# Shaping a nanobody against ribosomal protein S15

We began with a nanobody that rested mainly through its CDR3 loop on a patch of helices and loops in the 30S ribosomal protein S15 of Peptoniphilus. Every structure and binding outcome here was predicted by computation, and none was measured in an assay.

The target sequence: MSRKDSIYQRLIENKIGDITEYRAKEDRTGTEELLKAVMDYYERDKESIAEFTEYFRYHIAENIWDEFSARLFSLEEFKEDRLVGLSILLMRDTNSIECIKFGMLLTQLYILDNVPAAFKIVADLAVLDEFYDLGIKILKNVRIFPVIRDSIDRKRDYEIR

The starting nanobody: DVQLVESGGGLVQPGGSLRLSCAASGRSFSKYSFGWFRQAPGKAREFVVAINSDGETLDAVSLEGRFTISRDNAKNTVYLQINSLRPEDTAVYYCASTRKNGLALLRFENFYPYWGQGTLVTVSS

Numbering is sequential along each chain and follows no antibody scheme. The binder's Leu105, Phe108, Asn110 and Phe111 gathered around target Phe73, while binder Lys100 hydrogen-bonded to that residue's backbone. Nearby, binder Ala104 lay against target Tyr110 and Ile111, and binder Arg107 hydrogen-bonded to the backbone of target Gln108 and Tyr110. Outside CDR3, binder Leu58 met target Ile111, and the framework's Val61 met target Asn141, Val142 and Arg143.

## Mutant 1

The first mutant changed the binder's alanine 104 to leucine and asparagine 110 to arginine, and predicted binding was greatly reduced. Ala104 had sat against target Tyr110 and Ile111, and Asn110 against target Phe73. The larger side chains may have crowded the interface, but the mutant could not be placed reliably.

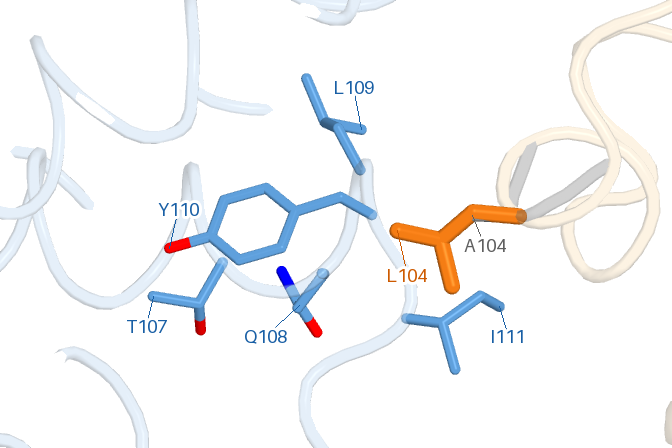
Alanine 104 to leucine is laid onto the earlier pose near target Tyr110 and Ile111, with the old side chain gray, the new one orange and target residues blue. These views use one predicted model apiece and draw its polar contacts as dashes; the text goes by what most predictions agree on, which may be fewer bonds.

## Mutant 2

Arginine 99 to proline, with alanine 104 to isoleucine, scored far below the starting design. Position 99 had no stable contact before or after. Ile104 still met target Tyr110 and Ile111, but binder Leu58 lost its contact with the latter. Either added bulk or proline's restricted backbone could have disturbed the fit.

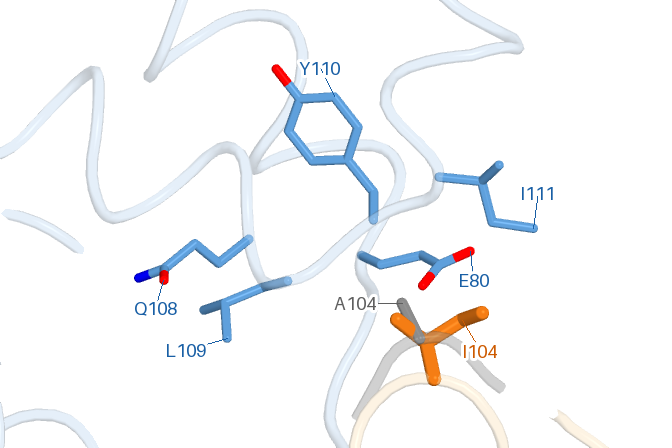
Alanine 104 to isoleucine is shown beside target Leu109, Tyr110 and Ile111.

## Mutant 3

Changing phenylalanine 108 to lysine and phenylalanine 111 to isoleucine was computed to be highly unfavorable. Phe108 had nestled among target Phe73, Gln108 and Leu109, whereas lysine only grazed Gln108. The new isoleucine still reached Phe73. A charge probably suited this largely hydrophobic patch poorly, though both substitutions may have contributed.

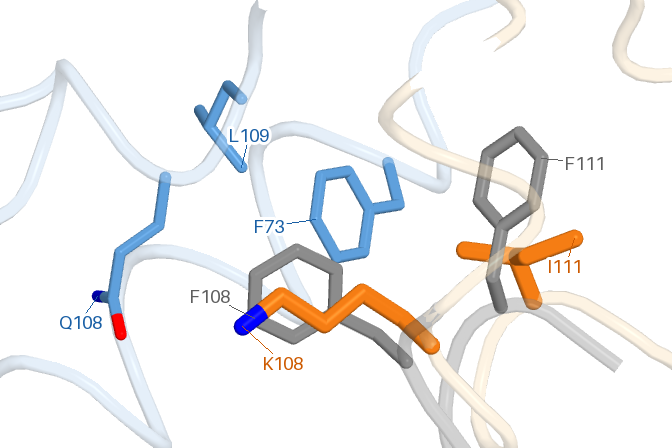
Phenylalanine 108 to lysine and phenylalanine 111 to isoleucine appear with target Phe73, Gln108 and Leu109.

## Mutant 4

Leucine 105 to arginine and phenylalanine 108 to valine were together predicted to weaken binding. Arg105 kept leucine's contacts with target Phe73, Phe78 and Leu109, and binder Asn110 gained a hydrogen bond to the backbone of target Asp66. Val108, however, retained only Phe73, perhaps being too short to fill the ring's space.

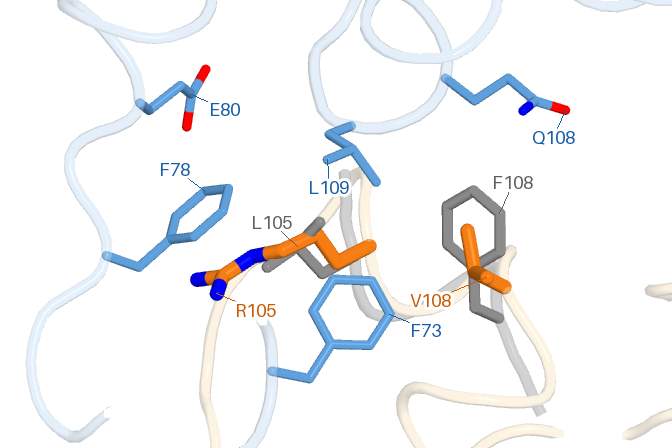
Leucine 105 to arginine and phenylalanine 108 to valine are drawn with target Phe73, Phe78 and Leu109.

## Mutant 5

Next came arginine 107 to serine and phenylalanine 108 to tyrosine, and predicted binding fell sharply. No dependable pose emerged. Serine was probably too short to reproduce arginine's hydrogen bonds to the backbone of target Gln108 and Tyr110, while tyrosine added a polar group to a ring that had faced hydrophobic neighbors.

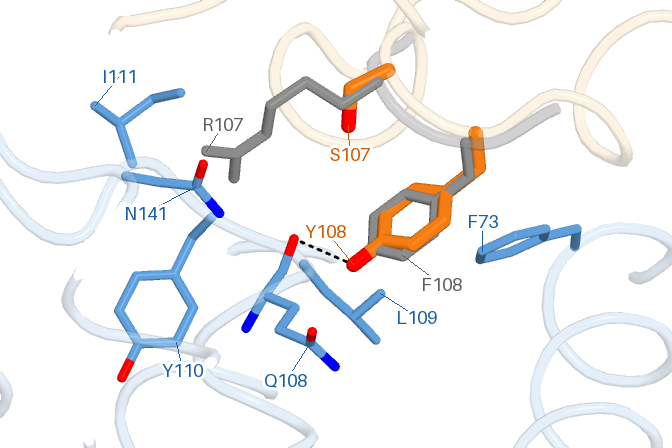
Arginine 107 to serine and phenylalanine 108 to tyrosine are shown with target Phe73, Gln108 and Tyr110.

## Mutant 6

Arginine 107 to glutamine, paired with phenylalanine 111 to glutamate, made the nanobody much less likely to bind, by the model. Its placement was uncertain. Plausibly, it missed both arginine's hold on the target backbone and the ring that had leaned on target Phe73.

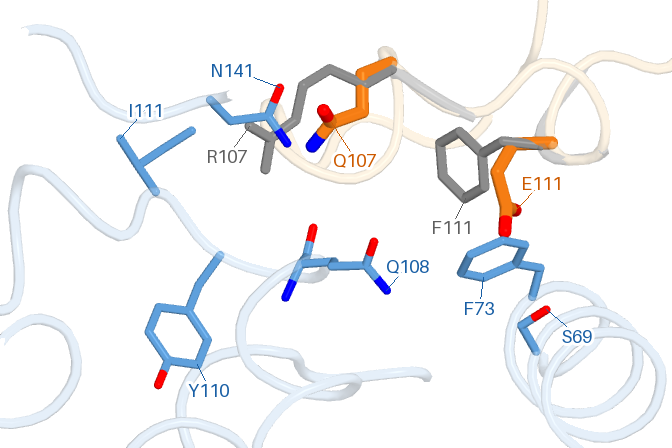
Arginine 107 to glutamine and phenylalanine 111 to glutamate are laid onto the earlier pose near target Phe73, Gln108 and Tyr110.

## Mutant 7

At the same positions, arginine 107 to tryptophan and phenylalanine 111 to arginine scored far below the start. Again there was no trustworthy pose to inspect. Tryptophan lacks arginine's flexible reach and fan of hydrogen-bond donors, and arginine may have been a poor replacement for the ring beside target Phe73.

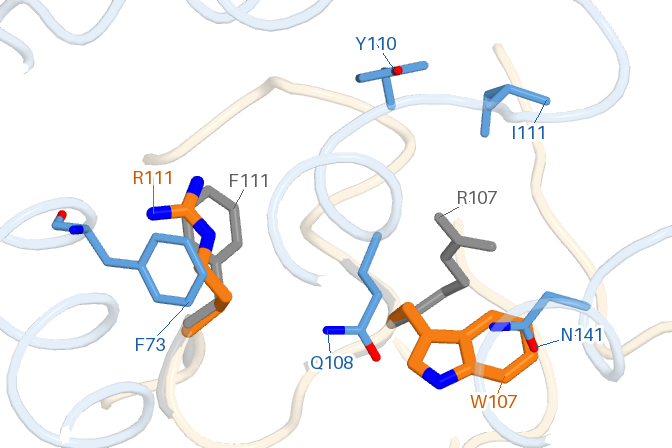
Arginine 107 to tryptophan and phenylalanine 111 to arginine are overlaid on the earlier pose beside target Phe73, Gln108 and Tyr110.

## Mutant 8

With leucine 103 to isoleucine and phenylalanine 108 to tyrosine, predicted binding was reduced. Position 103 lost its faint contact with target Glu80. Tyr108 stayed against target Phe73 and Gln108 and hydrogen-bonded to Gln108's backbone, but it let go of target Leu109. The new bond may not have repaid the lost packing.

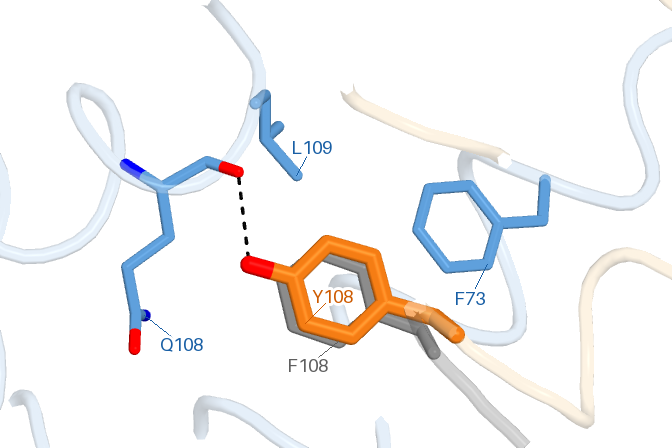
Phenylalanine 108 to tyrosine appears among target Phe73, Gln108 and Leu109.

## Mutant 9

Leucine 103 to arginine and asparagine 110 to lysine were predicted to weaken binding considerably. Arg103 brushed target Asn114 instead of Glu80. Lys110 merely skimmed target Asp66 and Phe73, where asparagine had rested on Phe73. Binder Phe108 also lost target Leu109, suggesting that the disturbance spread along the loop.

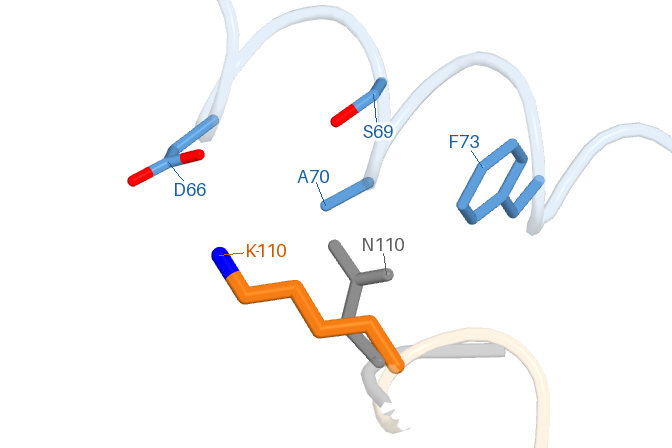
Asparagine 110 to lysine is drawn with target Asp66, Ser69, Ala70 and Phe73.

## Mutant 10

The combination of lysine 100 to glutamate and leucine 105 to tyrosine was computed to be strongly unfavorable. The model gave no clear placement. Glutamate's charged side chain cannot donate lysine's hydrogen bond to the backbone of target Phe73, and tyrosine may have been too bulky among target Phe73, Phe78 and Leu109.

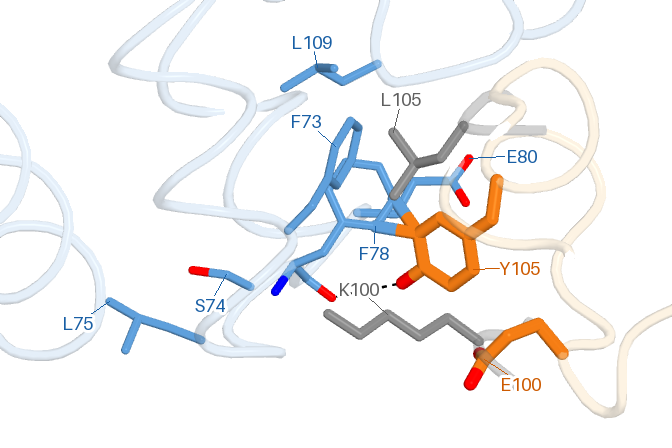
Lysine 100 to glutamate and leucine 105 to tyrosine appear with target Phe73, Leu75, Phe78 and Leu109.

## Mutant 11

Changing alanine 104 to serine and phenylalanine 111 to arginine greatly reduced predicted binding, so the start remained the working design. The pose was unresolved. Both substitutions put polar groups where nonpolar ones had met target Tyr110, Ile111 or Phe73, which may explain the loss.

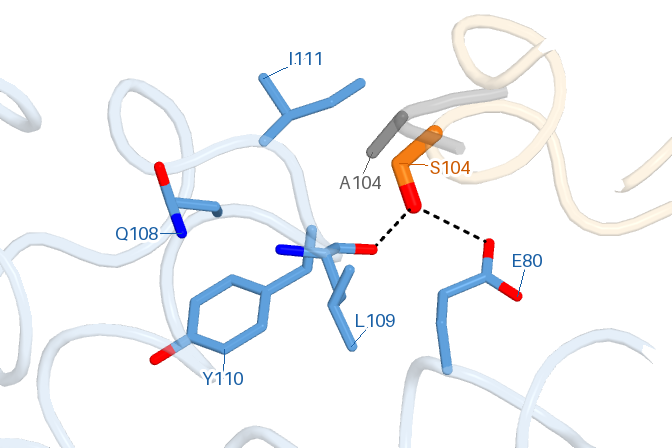
Alanine 104 to serine is shown near target Leu109, Tyr110 and Ile111.

## Mutant 12

With threonine 98 to asparagine and leucine 105 to asparagine, predicted binding was improved. Position 98 made no lasting contact in either form. Asn105 gave up target Phe78 and Leu109, kept Phe73, and hydrogen-bonded to target Glu80. Binder Asn110 also gained a hydrogen bond to the backbone of target Asp66.

A compact amide may have suited this boundary between aromatic and acidic residues, although neither substitution was tested alone. Both were carried forward in the working design.

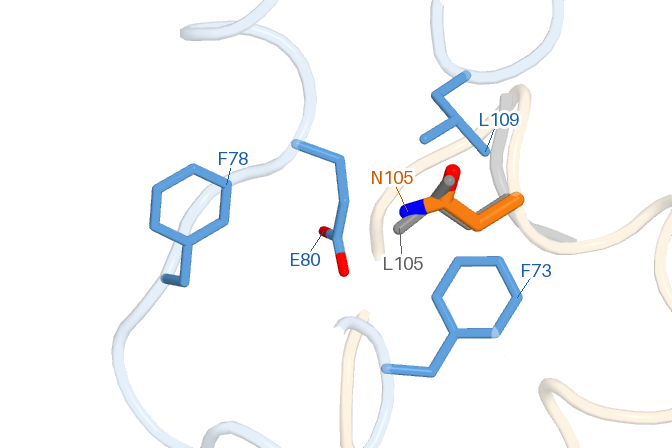
Leucine 105 to asparagine is drawn with target Phe73, Phe78, Glu80 and Leu109.

## Mutant 13

Leucine 103 to tryptophan and phenylalanine 108 to tyrosine scored far below the new working design. Trp103 settled against target Ile111, which leucine had only grazed in that design. Tyr108 kept target Phe73 and hydrogen-bonded to target Gln108, but once again lost Leu109, hinting that this hydrophobic contact mattered.

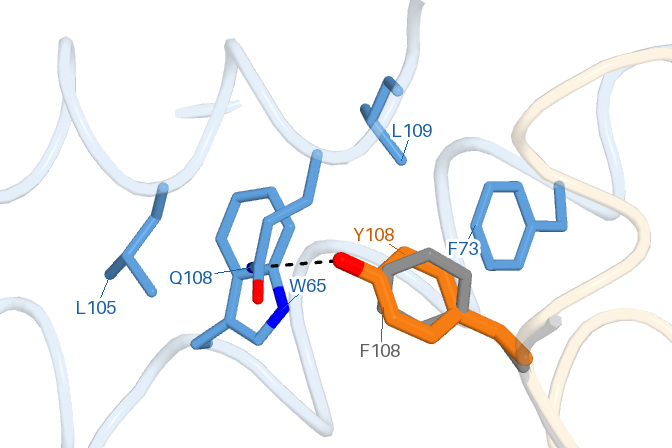
Phenylalanine 108 to tyrosine appears with target Trp65, Phe73, Gln108 and Leu109.

## Mutant 14

Asparagine 52 to threonine, in CDR2, and glycine 102 to tyrosine, in CDR3, were predicted to strengthen binding. Position 52 had no consistent contact either way. Tyr102 reached target Phe78, where glycine had offered no side chain. Binder Leu103 now rested on target Ile111, and binder Asn105 met Phe78, though its bond to target Glu80 no longer appeared.

The added aromatic contact was a plausible cause, but the substitutions were never separated. Both joined the working design.

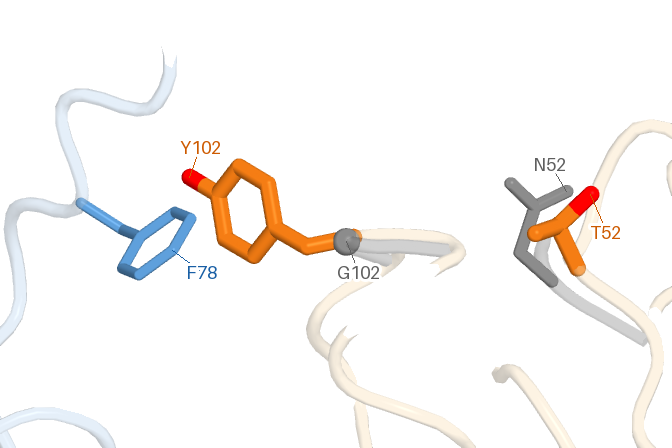
Glycine 102 to tyrosine and asparagine 52 to threonine are shown with target Phe78.

## Mutant 15

Alanine 104 to aspartate and asparagine 110 to lysine left the mutant far less likely to bind than the working design, by the model. No convincing pose was found. Ala104 had fitted against target Leu109, Tyr110 and Ile111, probably an awkward place for a charge. Asn110 had touched target Ala70 and Phe73 and hydrogen-bonded to target Ser69 and the Asp66 backbone, an arrangement lysine seemed unlikely to preserve.

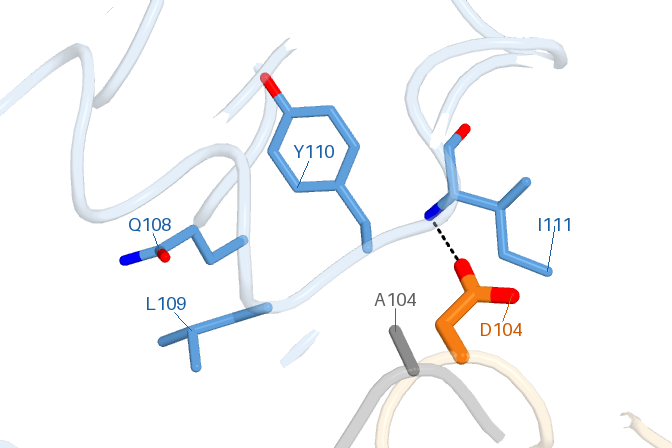
Alanine 104 to aspartate is drawn beside target Leu109, Tyr110 and Ile111.

## Mutant 16

For tyrosine 102 to leucine and phenylalanine 111 to tyrosine, the computed effect was very unfavorable. Leu102 still met target Phe78, and Tyr111 still met target Phe73. Binder Asn105 lost its contact with Phe78, but that hardly explained so large a drop.

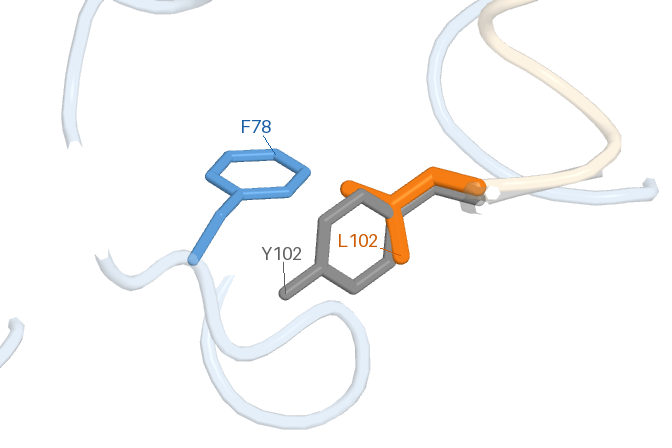
Tyrosine 102 to leucine appears next to target Phe78.

## Mutant 17

Asparagine 105 to serine, with phenylalanine 108 to tryptophan, scored far below the working design. Ser105 kept target Phe73 but lost Phe78. Trp108 gained a hydrogen bond to the backbone of target Gln108 while losing target Trp65 and Leu109. Both side chains may have been mismatched in size.

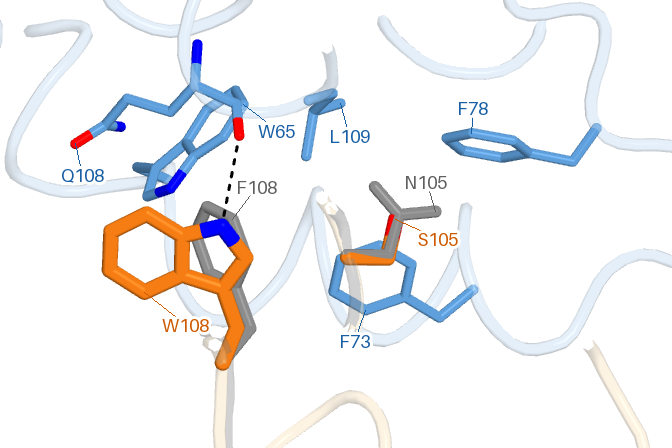
Asparagine 105 to serine and phenylalanine 108 to tryptophan are shown with target Trp65, Phe73, Phe78, Gln108 and Leu109.

## The resulting design and what the target wants

Mutant 14 was the best design overall, with predicted binding far above the start and a confidently modelled interface. It carried asparagine 52 to threonine, threonine 98 to asparagine, glycine 102 to tyrosine and leucine 105 to asparagine.

Its sequence: DVQLVESGGGLVQPGGSLRLSCAASGRSFSKYSFGWFRQAPGKAREFVVAITSDGETLDAVSLEGRFTISRDNAKNTVYLQINSLRPEDTAVYYCASNRKNYLANLRFENFYPYWGQGTLVTVSS

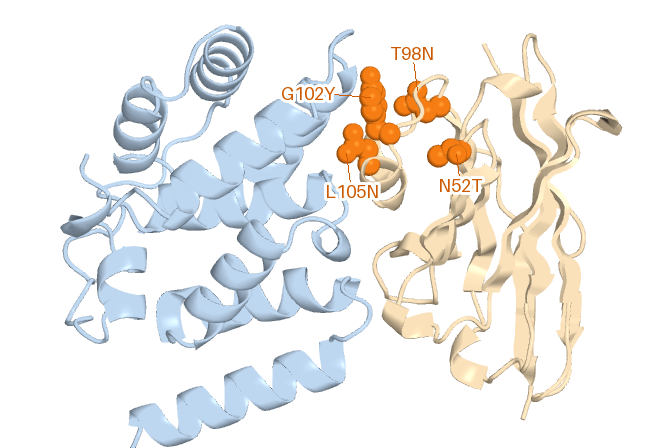
The whole final complex shows the target in pale blue, the binder in pale orange, and side chains that differ from the start as orange spheres.

So what should we take away? Substitutions always came in pairs, so lessons about single positions are inferences. The predictions favored an aromatic core in CDR3: Phe108 against target Trp65, Phe73, Gln108 and Leu109, Phe111 against target Phe73, and Tyr102 against target Phe78. Beside target Ile111, they favored a small alanine at binder position 104, with leucines at 58 and 103 adding contact.

Around that core, they favored polar side chains of suitable reach. Binder Lys100 and Arg107 hydrogen-bonded to the target backbone, binder Asn110 engaged target Asp66 and Ser69, and a compact Asn105 fitted against target Phe73 and Phe78.

The predictions argued against bulk or polarity at binder position 104, long positive side chains at 110, and replacing Lys100, Arg107, Phe108 or Phe111. At position 108, larger rings could gain a hydrogen bond but lost target Leu109, so the predictions favored keeping phenylalanine's hydrophobic fit.